Client: My target is stringent starvation protein B from Paraburkholderia phenazinium, and I have an 83-residue minibinder to mutate.

Target sequence: MMQSTPKPTDMVRHLAVTYCDDVRLELHNKMSLIGIYQQNMIVPDFPSRVLRLCIVLQPFSPKTMPYKRVRLGVYRDGALFSEAHIDPPASSWEGKPEEFLAVMVPFIFENVEFADRTKFQVRAIFDDQDIVPGPSLVVEKGIPSPAG

Starting binder: MSDKDFFKIKVKIGQGSDIKFSDYRVEVGSPNDDKDLTVVKFKKTDDKVTIDFTLKKGATFEFRAYKKDDPDDVPLRIPLPIL

Co-folded model of the target and the binder:
């Protein structure tokens, strides 16, 4: 072959995460993510409590890089808080080489209490070897804005 | 049913709240068709639930938690995306 098309440099595994207040299933298998936190969750004081916290993980793997299992972990202050293992069926890897397999896994926590500053971290581990972290969320005290 | 059309899923849910899982009957199911989901293994303690199940590609599941004395309680629902 005298010439070949360069492969895109973004054909790698990655982990998308959304931290939000709520997740709703819509018609046609769509989802709404409500009350998205971008950098941190600011609370006026500690102790604090939220009625619901959703941590929505989306592990991506190119279809040219199949896996037998992805392990998804949610960590609170360094300790494993919740986890899921996903073993996709073989038919999931059928498709074009520029495509990804992606799954969306919401972790939903009710009545979450915070005694002080709290850090949530997330990881996807493909086939017990390939560790891919996602963005974290920090729950921290903010100074309330002056009323005027 | 062919294994190549089913996800194998394990979910481990811990406390993020003051809920004791011993006060609840807990299950996982598919809201549209019971055949789409099969529970393989189930373990429940006061502070954790672990469920191993299979789910047909394209289906959803929900985690259901009912208070033992309230059969009309609305279950928690955790959608697994179909992408």

Where does it sit?

Consultant: Its first strand pairs with the target strand running through E83, H85 and D87, beside a hydrophobic patch formed by target I86, P88, P89 and V103. All structures and verdicts here come from computed predictions of the interface, not from measured affinities. Each mutant is compared with the template, the best design so far.

Client: First is K8I+D18Q. Binder K8, in the first strand, pairs backbones with target D87 and rests against it; loop residue D18 has no stable contact.

Consultant: This is predicted to diminish binding, and the mutant cannot be placed reliably. A lysine may suit the acidic D87 better than isoleucine does, but either mutation could be responsible. The template stays.

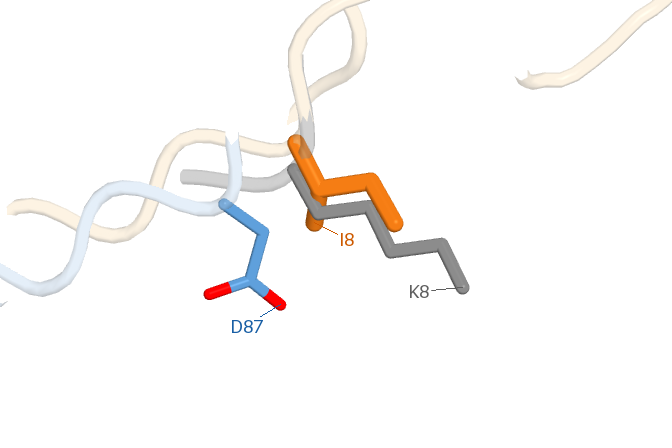
K8I beside target D87, with the old side chain gray, the new one orange and target residues blue. The close-ups each come from a single predicted structure, whose polar contacts are dashed; a bond that most other predictions lack is treated as absent in the text.

Client: What about V40T+P81A? Binder V40, in the third strand, makes no lasting contact, while P81, in the sixth, lies against target M31.

Consultant: The calculation favors it, so both mutations enter the template. T40 still makes no contact, A81 grazes target M104, and binder K12 loses a hydrogen bond to target S82. Replacing proline frees a backbone NH, which could suit a strand, though the mutations are not tested separately.

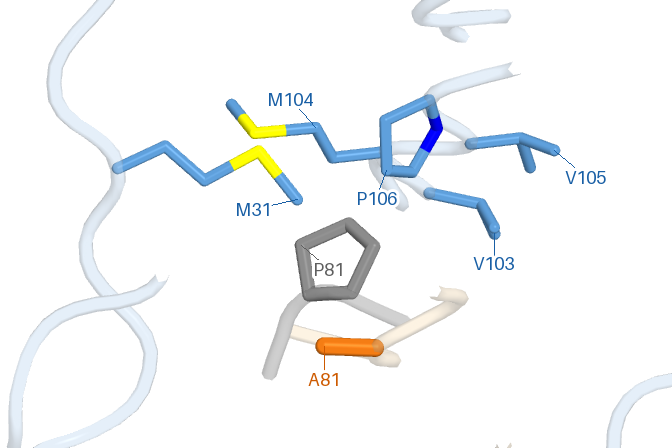
P81A with target M31 and V103 through P106.

Client: Next is L83M, at the binder's C-terminus, where leucine lightly brushes target A102 and M104.

Consultant: It is expected to reduce affinity and is dropped. Methionine reaches target N29 and L101 through M104, but only glancingly. Its extra flexibility may bring a cost without a snug fit in return.

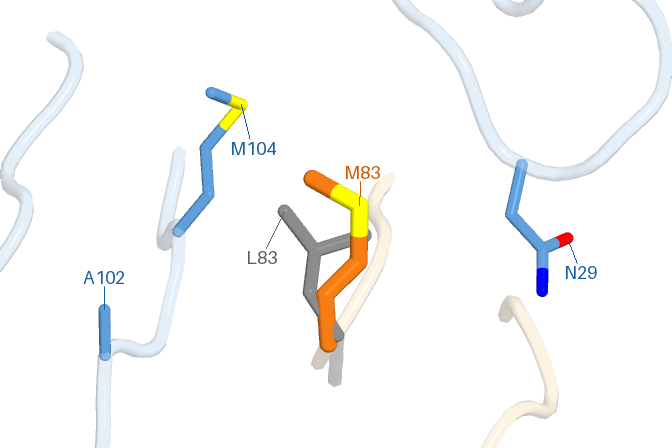
L83M with target N29, A102 and M104.

Client: And V74P, at a binder loop position with no consistent target contact?

Consultant: Predicted binding is essentially unchanged, and the template keeps valine. Proline makes no contact either, so the loop apparently accommodates its rigidity without helping the interface.

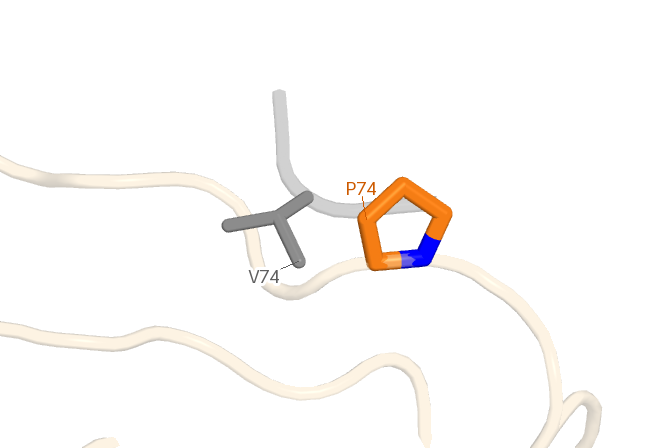
V74P, with the old binder overlaid on the new pose and no target residue near enough to draw.

Client: Take F7W+K10R, both in the first strand. Binder F7 sits on target I86, P88, P89 and V103, and K10 pairs backbones with target H85.

Consultant: The calculation disfavors this pair, so neither is kept. W7 retains the patch and adds target L101, while R10 keeps the pairing and leans on H85. The contacts don't explain the decline; touching more of the target need not mean fitting it better.

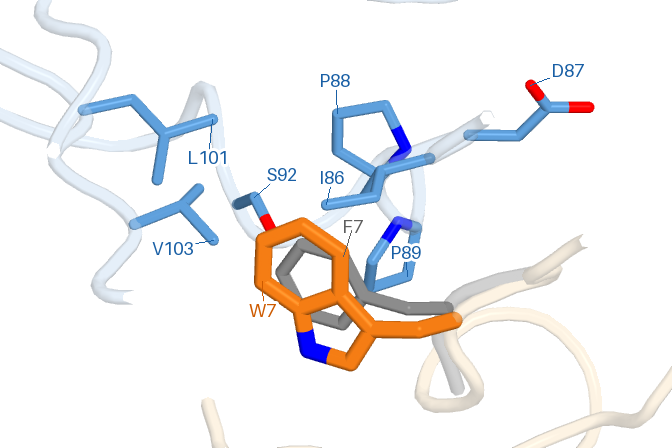
F7W with target I86, P88, P89, L101 and V103.

Client: How about K4E+F7I? Binder K4, in the opening loop, has a backbone hydrogen bond to target S91, and F7 covers that hydrophobic patch.

Consultant: It is predicted to be severely damaging and is discarded. No dependable binding arrangement emerges. A short, branched isoleucine probably cannot cover the target prolines as a flat ring does, although the charge reversal at position 4 may contribute.

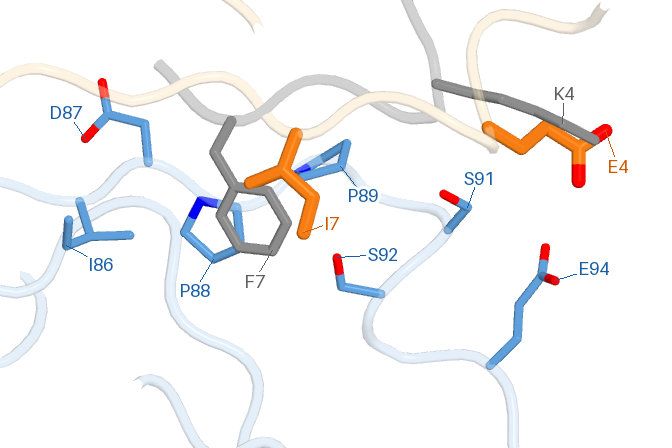
F7I and K4E with target I86, P88, P89, S91 and E94.

Client: Suppose we make L83A, removing the leucine that skims target A102 and M104.

Consultant: That is predicted to be tolerated, with no real gain, so leucine stays. Alanine makes no persistent contact, suggesting that the terminal side chain contributes little in this template.

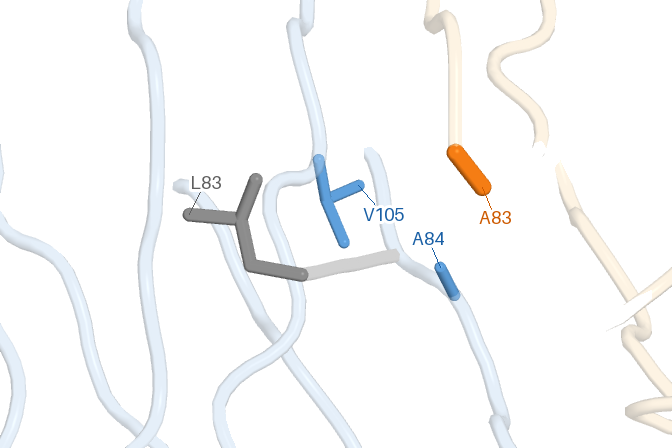
L83A with target A84 and V105, the old binder overlaid on the new pose.

Client: What does I78F do? Binder I78 is in the sixth strand and has no regular contact with the target.

Consultant: It is predicted to boost binding and joins the template. F78 rests against target I108. Elsewhere, binder A81 pairs backbones with target M104, binder P79 meets target M31, and binder S17 hydrogen-bonds to the backbone of target E110. The larger ring plausibly bridges a gap and helps seat the sixth strand.

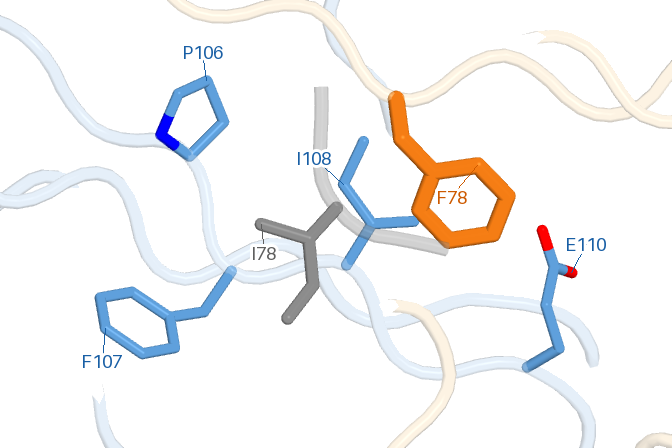
I78F with target P106, F107, I108 and E110.

Client: Now F7W+K57S. Here binder F7 touches target I86, P88, P89, S92 and L101. Binder loop residue K57 hydrogen-bonds to the backbone of target S91, contacts S92 and lies near the like-charged target K63.

Consultant: Affinity is expected to fall, and the template stands. W7 adds target V103, but binder I82 loses its contact with that residue. S57 gives up the hydrogen bond and merely grazes target P89. Both tryptophan mutants are disfavored, hinting that the ring is too bulky, though each carries another mutation.

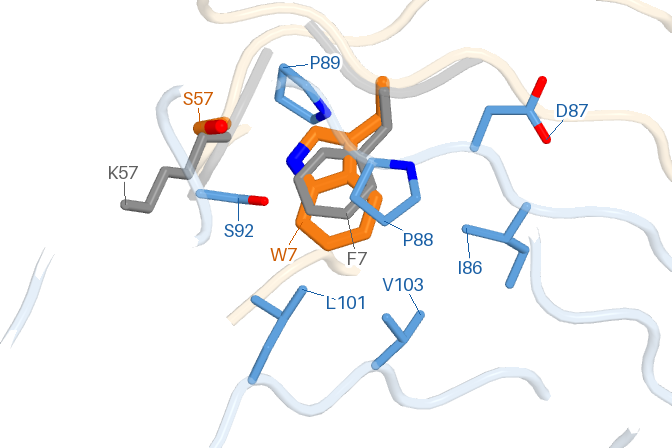
F7W and K57S with target I86, P88, P89, S92, L101 and V103.

Client: Then P79K, in the sixth strand, where the binder's proline lies against target L25 and M31.

Consultant: This one is predicted to be advantageous and is carried forward. The binder shifts: K79 pairs backbones with target I108, rests on it, and forms a salt bridge with target E110. Lysine supplies a backbone NH and a positive charge that proline lacks, and both probably help. Binder F7, V11 and G14 gain contacts with target V103, A84 and F81, respectively, while binder D5, S17 and T60 lose theirs with target S91, E110 and L25.

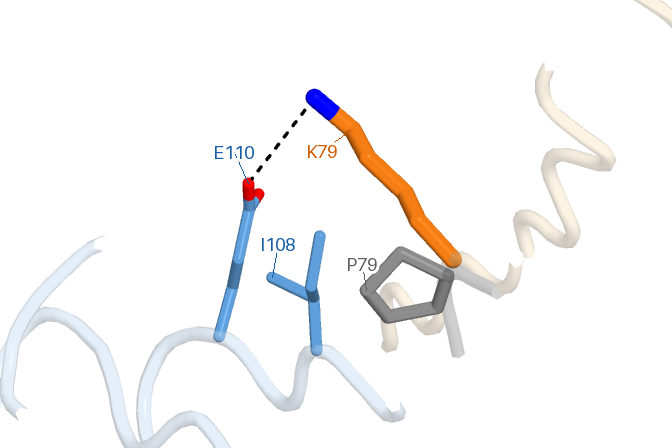
P79K with target I108 and E110, the old binder overlaid on the new pose.

Client: What of F6L+F7Y? In the first strand, binder F6 just reaches target P89, and F7 covers target I86, P88, P89 and V103.

Consultant: The calculation is indifferent, so the template is unchanged. L6 and Y7 make the same contacts as their predecessors. Binder Q15 gains contact with target F81, while binder L83 leaves target N29. Tyrosine seems to preserve what the patch needs, a single flat ring.

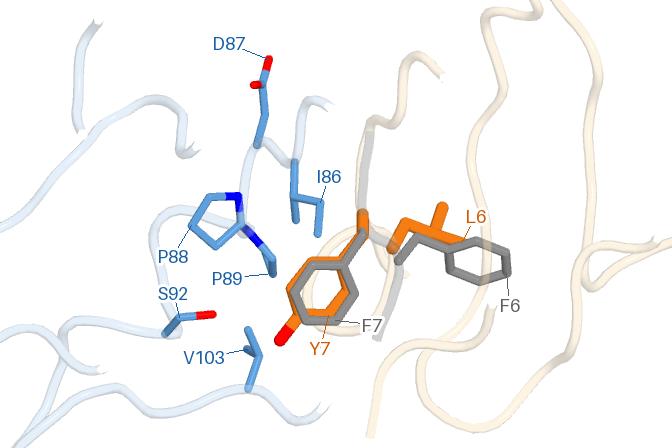
F7Y and F6L with target I86, P88, P89 and V103.

Client: Consider F21W+R77K. Binder loop residue F21 makes no sustained contact. R77, in the sixth strand, pairs backbones with target E110, rests against it and forms a salt bridge with it.

Consultant: The pair is expected to enhance affinity and becomes part of the template. W21 still has no target contact, and K77 keeps the pairing and packing but not the salt bridge. The contacts offer no explanation, and neither mutation can be credited alone.

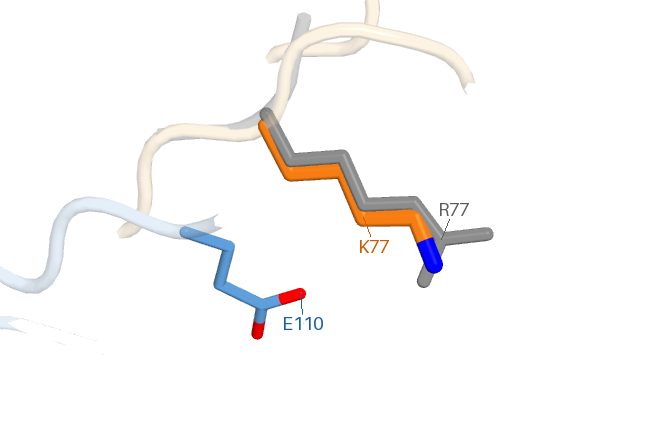
R77K beside target E110.

Client: And L80Y? This sixth-strand leucine nestles against target V105 and F107.

Consultant: It comes out neutral in the calculation and is not adopted. Y80 keeps target F107 and hydrogen-bonds to target S82, but leaves V105. Binder D73 gains a salt bridge with target R49, though new like-charge encounters appear too. Binder K12 loses its salt bridge with target E83, and binder Q15 and F78 lose contacts with target F81 and F107. Gains and losses may simply cancel.

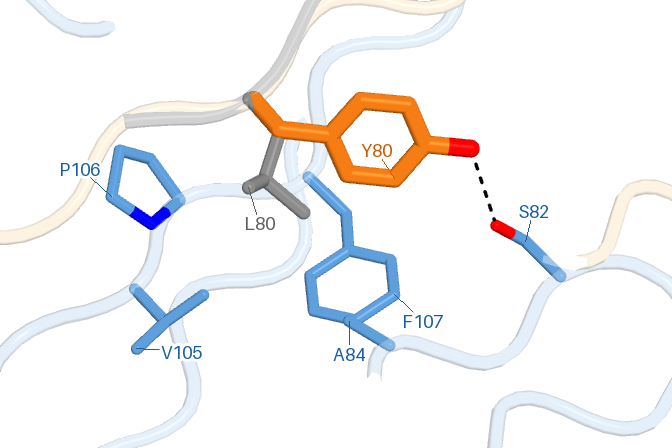
L80Y with target S82, A84, V105 and F107.

Client: Next, V11F+F78L. Binder V11, in the first strand, sits against target A84, and F78 now contacts target S82, F107 and F109.

Consultant: Predicted binding diminishes, so both are left out. F11 only brushes target S82, E83 and F107, and L78 keeps just F109. Binder G14, Q15 and G16 lose their backbone bonds to target F81 and L80. Crowding at position 11, poorer filling at 78, or both could be displacing that loop.

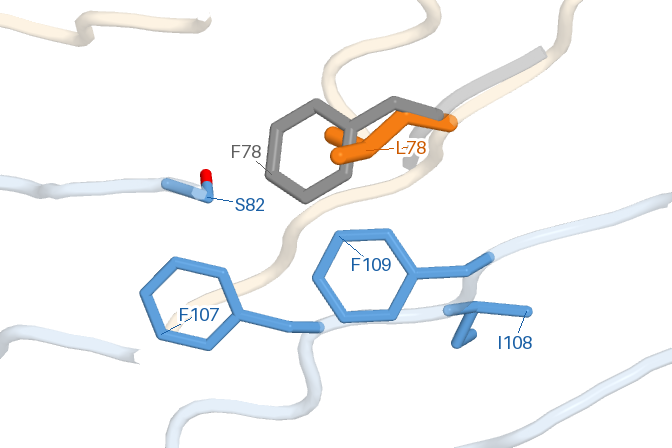
F78L with target S82, F107, I108 and F109.

Client: How does K4D+K79R fare? Binder K4 skims target P89 and S91, while K79 holds target I108 and forms the salt bridge with E110.

Consultant: It is predicted to be tolerated without benefit, and the template keeps both lysines. D4 hydrogen-bonds to target S91. R79 preserves the backbone pairing, packing and salt bridge, but comes near the positive target R52. Either basic side chain appears serviceable at 79.

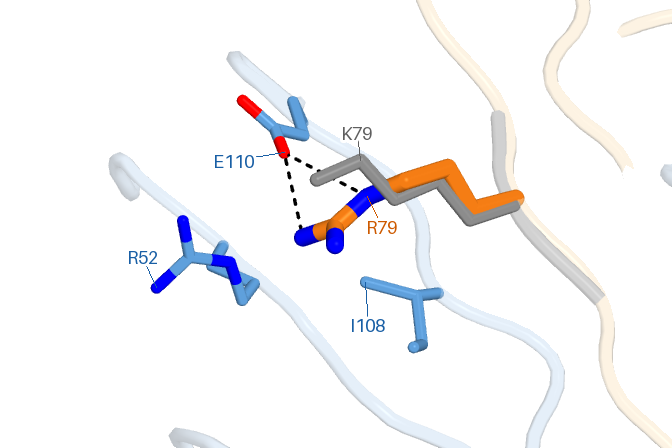
K79R with target R52, I108 and E110.

Client: What about I82A? This residue in the binder's tail lies against target I86, V103 and V105.

Consultant: Expected affinity hardly moves, and isoleucine stays. A82 only grazes target M104 and V105, and binder L83 loses target L25. However, binder I9 now contacts target I86, which may partly compensate.

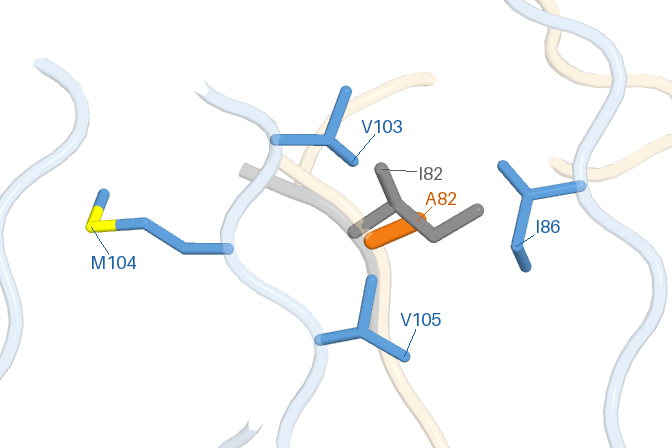
I82A with target I86, V103, M104 and V105.

Client: And L83I? In this template, binder L83 contacts target L25, N29, K30 and M104, and pairs backbones with M104.

Consultant: The calculation finds no appreciable difference, so leucine remains. I83 keeps the pairing and most of the contacts, exchanging target K30 for M31. A similarly sized hydrophobic side chain seems to serve equally well.

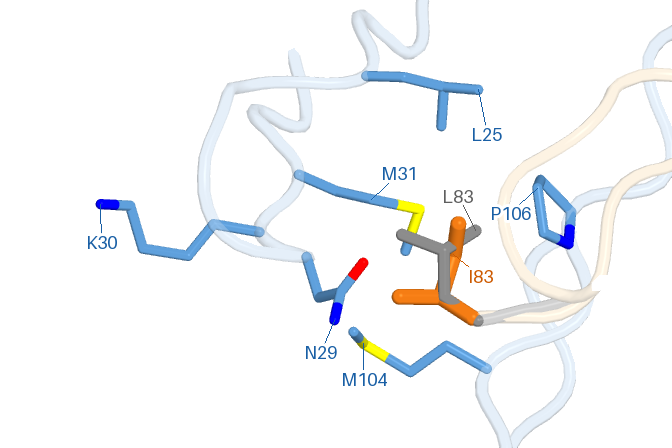
L83I with target L25, N29, K30, M31 and M104.

Client: Which design is best overall?

Consultant: The template carrying F21W+V40T+R77K+I78F+P79K+P81A. It is predicted to bind far better than the starting design, and its interface is modelled with confidence.

Final binder: MSDKDFFKIKVKIGQGSDIKWSDYRVEVGSPNDDKDLTVTKFKKTDDKVTIDFTLKKGATFEFRAYKKDDPDDVPLKFKLAIL

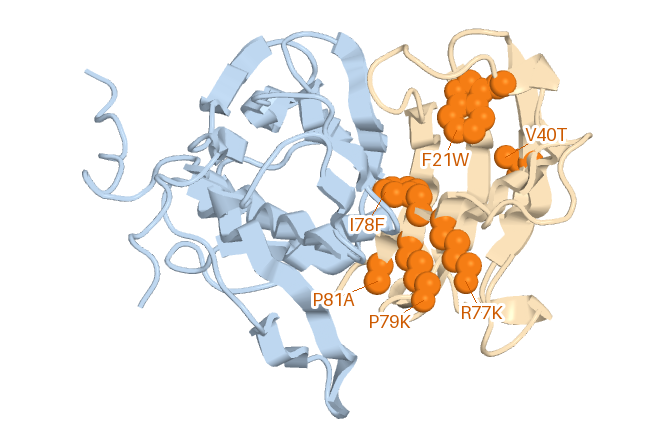
The whole final complex, with the target pale blue, the binder pale orange and side chains that differ from the start shown as orange spheres.

Client: So what does this target want from a binder?

Consultant: The predictions favor backbone pairing along two target strands. Binder K8, K10 and K12 pair with target D87, H85 and E83, and the loop from G14 to G16 continues along target F81 and L80. On the other strand, binder K77, K79 and L83 pair with target E110, I108 and M104.

For side chains, they favor phenylalanine or tyrosine at binder position 7, over target I86, P88, P89 and V103, and phenylalanine at 78, against target F107 and F109. Position 79 suits lysine or arginine, within reach of target E110. Binder V11 and L80 add hydrophobic contacts, while position 82 tolerates alanine and 83 tolerates isoleucine.

The calculations argue against proline at 79, and perhaps at 81. Methionine at 83 is disfavored in the early template where it appears. Tryptophan or isoleucine at 7, isoleucine at 8, phenylalanine at 11 and leucine at 78 also call for caution, though each is seen only alongside another mutation.